# Nanobody mutations at the interface with a DUF6894 protein

The target was a DUF6894 domain-containing protein from the Rhizobium/Agrobacterium group, and the sequence used may represent one domain of it.

Target sequence: MTRYFFQIRRGGVTITDEEGDEFDSIDEAHANAIRAVRELLAARIKNGAMILDEHMEIRDETGALVVAVSFHDVIKRHLGR

Starting nanobody (VHH): QVQLVESGGGLVQAGDSLRLSCAASGLLIDIISLGWFRQAPGREREFVASINWRGRTSYGTDSVKGRFAISRDNAKNTMYLQMNSLKPEDTAVYYCAARVGTPPGEPYDYWGQGTQVTVSS

Predicted structure:
């Protein structure tokens, strides 16, 4: 089990995850991040809100960036053609 | 322009339940930290509960933790505080608050005007 922290960047603003979550691997944490982004995007569509240029960053206990998930990239996978 | 509007307060008897709502406009709540605070007359404002964007919750005291539940509904852009087994000492004005950005532990950026909760014995 390794603890990863999921923060969101929107332009110059950073929204931190102070507690983090434990995962068996970075692959599991990455899959969780993608699902979390899908849930956020679904709520924004229901709310009528814009989908902005945001990233969910996965950081380890030292604060190092391990992987990032682009909100735009996640939504693009659901656009046909 | 950001507005936070509390609702759901009122006069109830000890043992009753209430659910407070905090409706946000001009601000998406989905990726920010939200909290409830309360202030009784002649007392300092007290932290009640918070919820971060990951859904993790924190409560001010063990008494509150066992009786109150904070939640959020991103699709409705609204935060809630479910208050069960109310006691006279819960009587206060309840405020919702939002913190955008970092660092953690800094004062909340936006506050509602408050909703009165009165619990009679």
């Amino acid at each position: 089990m390794t603890r990863y922290f999921f923060q969101i960047r929107r332009g110059g603003v950073t929204i931190t995850d102070e507690e983090g979550d434990e995962f068996d691997s970075i692959d599991e944490a990455h899959a969780n991040a993608i699902r979390a982004v899908r849930e956020l995007l679904a709520a924004r569509i229901k709310n009528g809100a814009m989908i902005l240029d945001e990233h969910m960053e996965i950081r380890d206990e030292t604060g190092a960036l391990v992987v990032a998930v682009s909100f735009h990239d996640v939504i693009k996978r659901h656009l046909g053609r | 322009q950001v507005q936070l509007v509390e609702s759901g307060g009122g006069l109830v008897q000890a043992g009753d339940s209430l659910r407070l709502s905090c409706a946000a406009s001009g601000l998406l709540i989905d990726i920010i930290s939200l909290g409830w605070f309360r202030q009784a007359p002649g007392r300092e404002r007290e932290f009640v509960a918070s919820i971060n964007w990951r859904g993790r919750t924190s409560y001010g005291t063990d008494s509150v933790k066992g009786r109150f539940a904070i939640s959020r509904d991103n699709a409705k852009n609204t935060m809630y505080l479910q208050m069960n087994s109310l006691k006279p000492e819960d009587t206060a004005v309840y405020y919702c608050a939002a913190r955008v950005g970092t660092p953690p532990g800094e004062p909340y950026d936006y506050w509602g005007q408050g909703t009165q909760v009165t619990v009679s014995s």

The site comprised a largely hydrophobic strand surface (target F6, I8, I15, M56), an acidic stretch (D17, E18, E19, D21) and a helical face running from N32 to N47. Both chains are numbered sequentially, without an antibody numbering scheme.

All structures and effects came from computational assessment of the interface, and none was measured. Each trial mutated the nanobody and was compared with the template, the best design up to that point.

## CDR1 and CDR2 along the strands

Trial 1, L28G + W53Y + R54Y, was predicted to be harmful. In the template, binder L28 lay against target R44 and A49, W53 covered the hydrophobic strand surface, and R54 formed salt bridges with target D17 and D21. The variant could not be placed reliably. Shrinking two hydrophobic side chains may have cost packing, but no mutation was isolated.

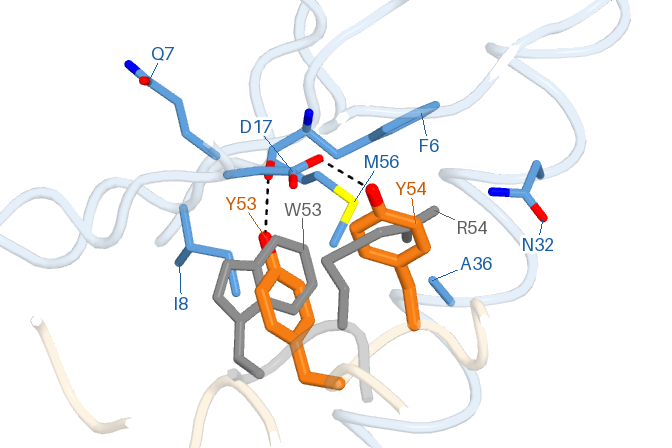
Binder W53Y + R54Y near target F6, I8, D17 and M56, with old side chains gray, new ones orange and target residues blue. Dashes in these pictures mark polar contacts in a single prediction; the text counts only contacts that most of the models share.

In trial 2, I32L + R54Y improved predicted binding and became the template. Binder Y54 gave up the arginine's salt bridges but packed against target F6, D17 and G20, hydrogen bonding to D17 and the G20 backbone. Binder W53 gained a bond to the target F6 backbone, while L28 and I31 lost helix contacts. Tyrosine plausibly suited this boundary between aromatic and acidic residues. Binder residue 32 made no consistent contact in either form, although an indirect contribution remained possible.

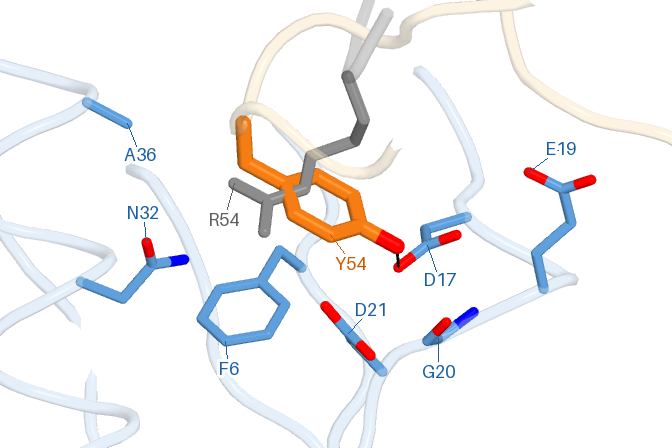
Binder R54Y beside target F6, D17, G20 and D21.

## CDR3 and the acidic loop

Trial 3, T102L, gave a large predicted loss. Binder T102 had paired its backbone with that of target T16 and hydrogen bonded to D17 and the E18 backbone. No dependable pose was found with leucine, which is larger and lacks a hydroxyl, suggesting that this polar niche needed a small hydrogen-bonding side chain.

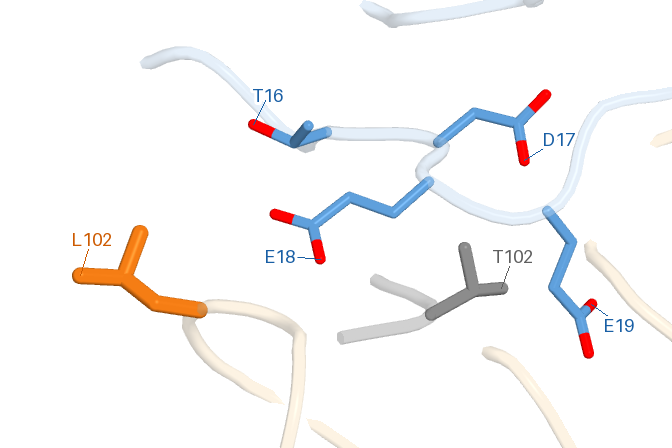
Binder T102L laid onto the template's pose beside target T16, D17, E18 and E19.

With P103K, in trial 4, the nanobody was predicted to bind much more tightly, and the mutation was carried forward. Proline had only grazed target E18, whereas lysine packed against it. No salt bridge was modelled, but a positive charge near the acidic loop, or release of proline's backbone constraint, may have contributed.

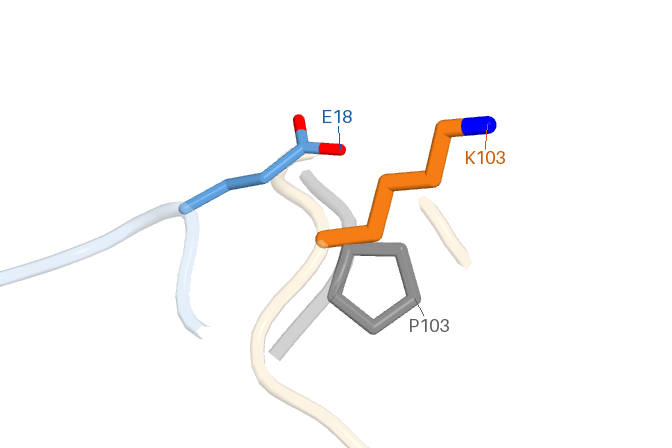
Binder P103K next to target E18.

Predicted binding was greatly reduced in trial 5 by T102F + K103G + P104S. These mutations replaced the threonine bonded to the target's T16 to E19 segment and both residues resting on target E18, and left the binding mode uncertain. A bulky residue at 102 and a more flexible loop were both plausible causes.

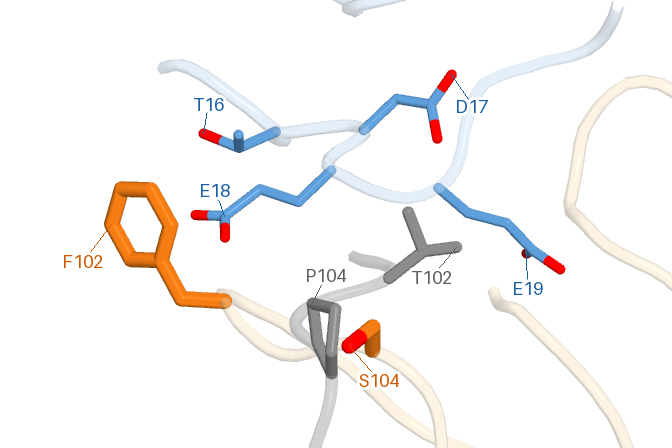
Binder T102F + P104S laid onto the template's pose along target T16 to E19.

## The hydrophobic surface and its borders

Trial 6, I31Y + T102S, left predicted binding essentially unchanged and was not retained. Binder Y31 kept the isoleucine's contacts with target I8 and I15, reached R10, and hydrogen bonded to target R44 and E54. Binder S102 preserved the backbone pairing with target T16 and E18, but its other bonds shifted from D17 and the loop backbone to E19. The added contacts brought no net benefit.

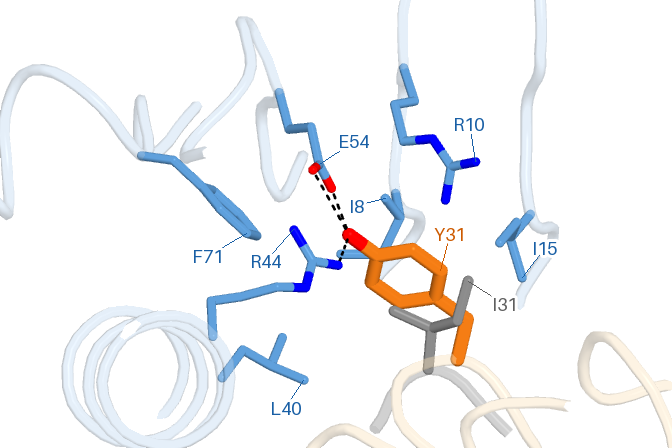
Binder I31Y among target I8, R10, I15, R44 and E54.

W53H, in trial 7, was predicted to weaken binding. Histidine retained the tryptophan's hydrogen bond to the target F6 backbone and its contacts with I8 and D17, but no longer reached I15 or T16. Neighboring binder Y54 also lost contacts. The hydrogen bond alone therefore seemed insufficient without the broad indole surface.

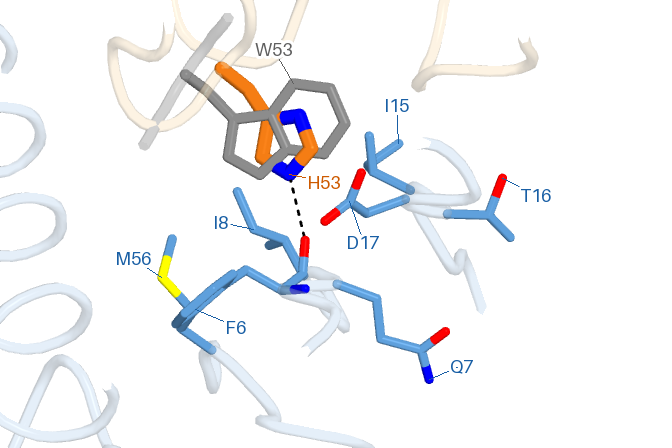
Binder W53H near target F6, I8, I15, T16 and D17.

Trial 8 combined I31Y + P104N and produced a predicted loss. Binder Y31 added packing against target L40 and E54 and bonded to E54, though not to R44. Binder N104 exchanged proline's packing on target E18 for a bond to its backbone. Since I31Y had been tolerated in trial 6, loss of the rigid proline was the likelier cause, although it was not tested alone.

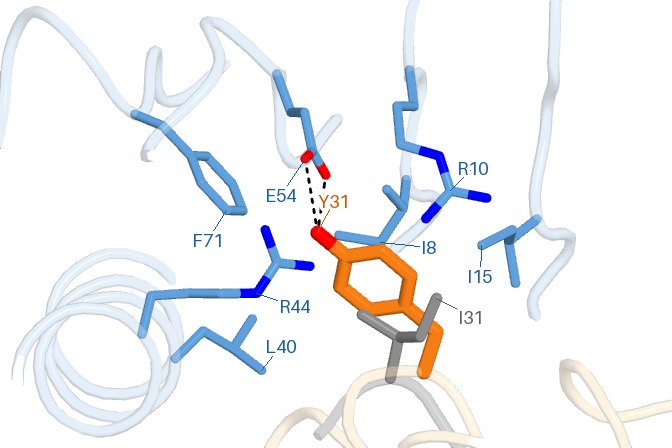
Binder I31Y near target I8, I15, L40 and E54.

In trial 9, L28Y + I31V + Y54L was predicted to be very harmful. The template's L28 had touched target N47, I31 had rested on target I8 and I15, and Y54 had bonded to target D17 and G20. No convincing complex emerged. Leucine could not reproduce the tyrosine's side-chain hydrogen bonding, but the two CDR1 changes may also have mattered.

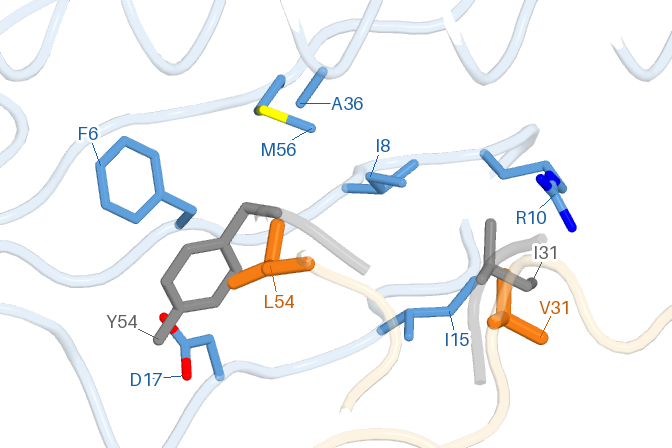
Binder Y54L + I31V near target F6, I8, I15 and D17.

D30L, in trial 10, sharply reduced predicted binding. Binder D30 had packed against target L40 and formed a salt bridge with R44, and the leucine variant yielded no reliable pose. A small acidic residue apparently suited this basic part of the helix better than a hydrophobic one.

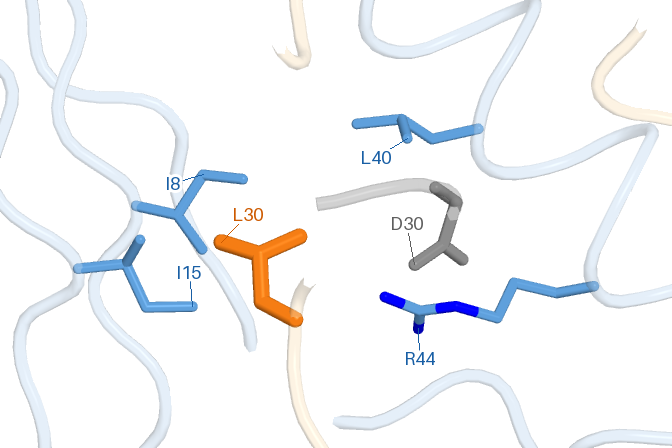
Binder D30L laid onto the template's pose near target L40 and R44.

A large predicted loss followed D30T + W53F + G101D in trial 11, and the pose was unresolved. The mutations removed the charge facing target R44 and the indole NH available to the target F6 backbone. They also put an aspartate near the target's acidic loop, where glycine had only brushed I15 and T16. Any of these could have been responsible.

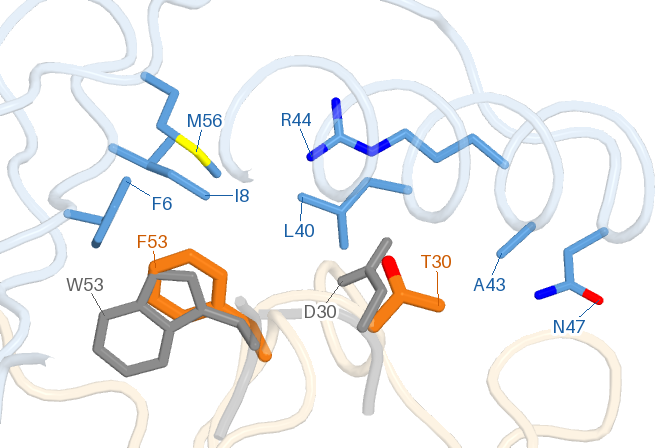
Binder W53F + D30T near target F6, I8, L40 and R44.

## The helical face and the acidic stretch

Trial 12, I31Y + G55L + T102S, gave a large predicted gain and became the template. Binder L55 packed against target A36 and E39, where glycine had merely skimmed R35. Y31 lay on target I8, R10, I15 and L40 and bonded to R44 and E54, while S102 kept the threonine's hydrogen bonds. Binder Y54 moved from target G20 toward M56, and binder R56 gained contacts with target E22 and F23. Only G55L distinguished this variant from that of trial 6, so leucine supplied the gain in this background, probably by filling space against the helix.

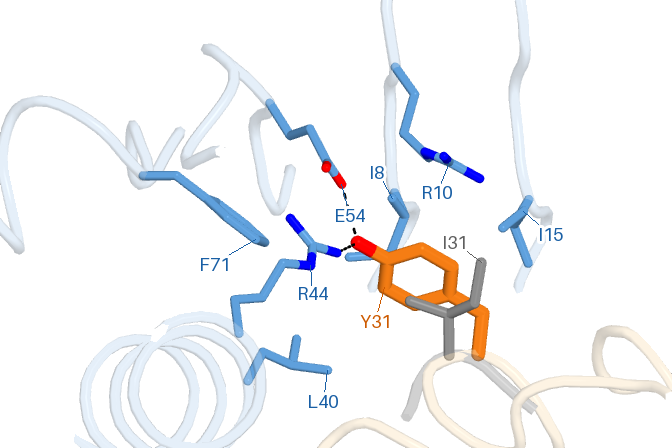
Binder I31Y surrounded by target I8, R10, I15, L40, R44 and E54.

The variant in trial 13, Y54L + R56N, was predicted to bind far more weakly. Binder Y54 had contacted target F6, D17 and M56, and binder R56 had formed a salt bridge with target D21 and a bond to the E22 backbone. No pose could be trusted after the change, possibly because both side chains addressing the target's aspartates were gone.

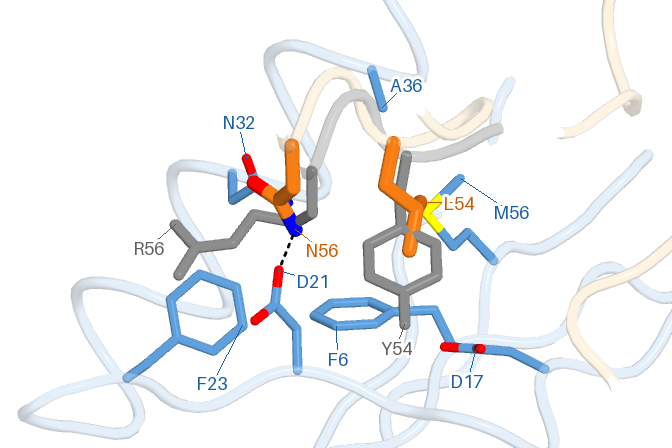
Binder Y54L + R56N near target F6, D17, D21 and F23.

Trial 14, D30W + G101F + K103Y, was predicted to be strongly harmful. Binder W30 contacted target A43 and R44 instead of L40, F101 found no stable partner, and Y103 still touched target E18 but lacked lysine's charge. Binder W53 shifted, losing target I15, T16 and its bond to F6, so the added bulk may have displaced it. In this template D30 had shown no salt bridge, suggesting that its value went beyond that pairing.

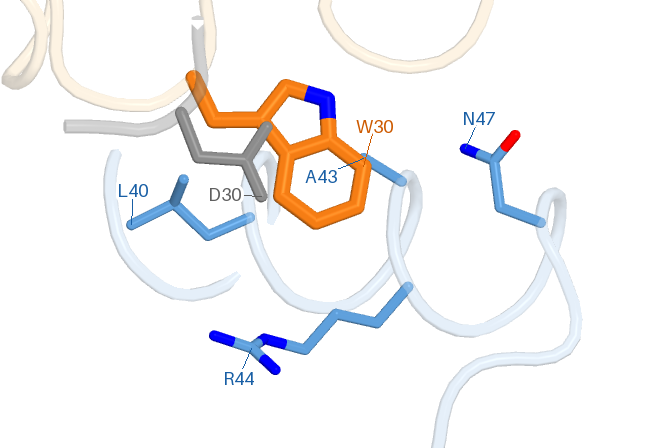
Binder D30W against target L40, A43 and R44.

Predicted binding fell steeply in trial 15 with R56K + S102L + P104K. Binder K56 moved its salt bridge from target D21 to E19 and lay near the like-charged target R3. L102 kept the backbone pairing but lost the serine's other bonds, and K104 replaced proline's packing on target E18 and E19 with a backbone bond. The result agreed with trial 3 without isolating position 102.

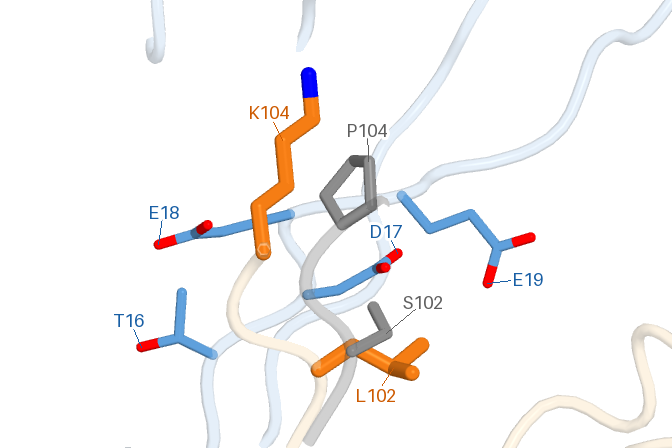
Binder S102L + P104K along target T16, D17, E18 and E19.

## Contacts between the strands and the helix

Y31D, in trial 16, caused a large predicted loss. Aspartate formed a salt bridge with target R10 and still touched I15, but gave up the tyrosine's packing on I8 and L40 and its bonds to target R44 and E54. Binder S102 also lost several bonds. The ion pair apparently could not compensate for placing a short, charged group at a largely hydrophobic site.

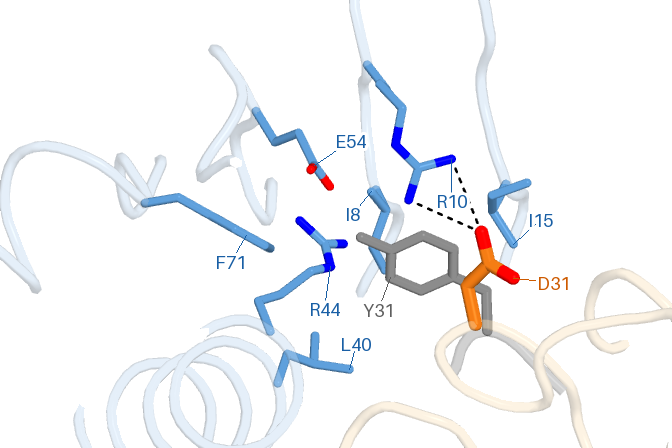
Binder Y31D near target I8, R10, I15 and L40.

In trial 17, Y31W + Y54I + R56K greatly reduced predicted binding. Binder W31 reached target F71 and kept the bond to target E54, but not that to R44. Binder I54 packed widely yet lost the bond to target D17, and K56 lacked the arginine's salt bridge with target D21. Hydrophobic contact seemed a poor substitute for these polar interactions, though the individual effects were not separated.

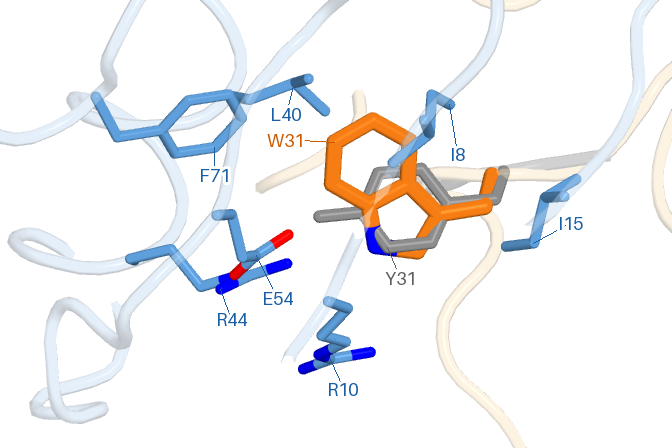
Binder Y31W among target I8, I15, L40, E54 and F71.

Trial 18, D30P + W53N, was predicted to be very harmful. Binder P30 only skimmed target L40, against which aspartate had packed. N53 lost the bond to the target F6 backbone and retained only marginal contact with the strand surface, consistent with the need for a large ring inferred from trial 7.

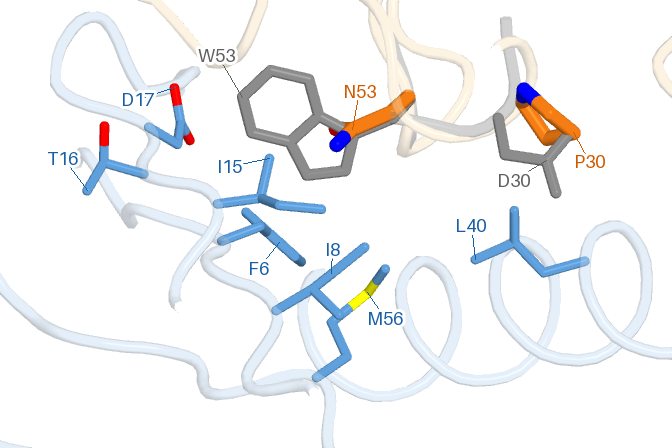
Binder W53N + D30P near target F6, I8, I15 and L40.

## The resulting interface

The best design overall came from trial 12 and carried I31Y + I32L + R54Y + G55L + T102S + P103K. Its interface was modelled with confidence, and it was predicted to bind much more tightly than the starting nanobody.

Final sequence: QVQLVESGGGLVQAGDSLRLSCAASGLLIDYLSLGWFRQAPGREREFVASINWYLRTSYGTDSVKGRFAISRDNAKNTMYLQMNSLKPEDTAVYYCAARVGSKPGEPYDYWGQGTQVTVSS

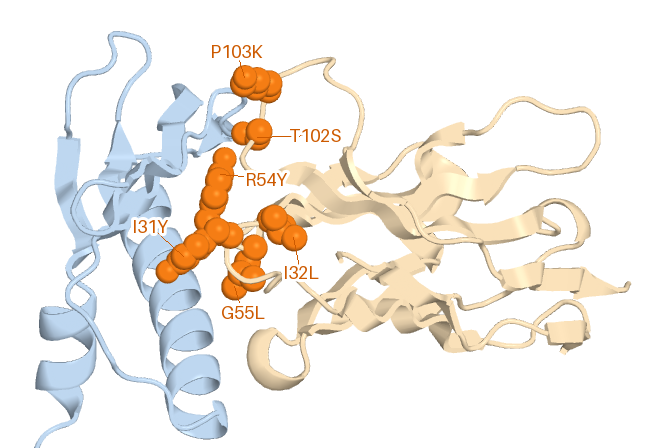
The final complex, with the target pale blue, the binder pale orange and side chains that differ from the start shown as orange spheres.

The predictions favored broad coverage of the target's hydrophobic surface, with polar groups matched to its edges. In CDR2, this meant tryptophan at 53 over target I8 and I15, tyrosine at 54 between target F6 and D17, leucine at 55 against the helix, and arginine at 56 facing target D21. In CDR1, position 30 favored aspartate, and position 31 a side chain able to cover target I8 and I15, with tyrosine present in the best design but not shown to surpass isoleucine by itself. Along the acidic loop, the models favored serine or threonine at binder 102, lysine at 103 and probably proline at 104.

Single mutations argued against a smaller ring at binder 53, an acid at 31, and leucine at 30 or 102. Combined mutations suggested, less directly, avoiding aliphatic residues at 54, shorter side chains at 56, and bulk or negative charge at 101.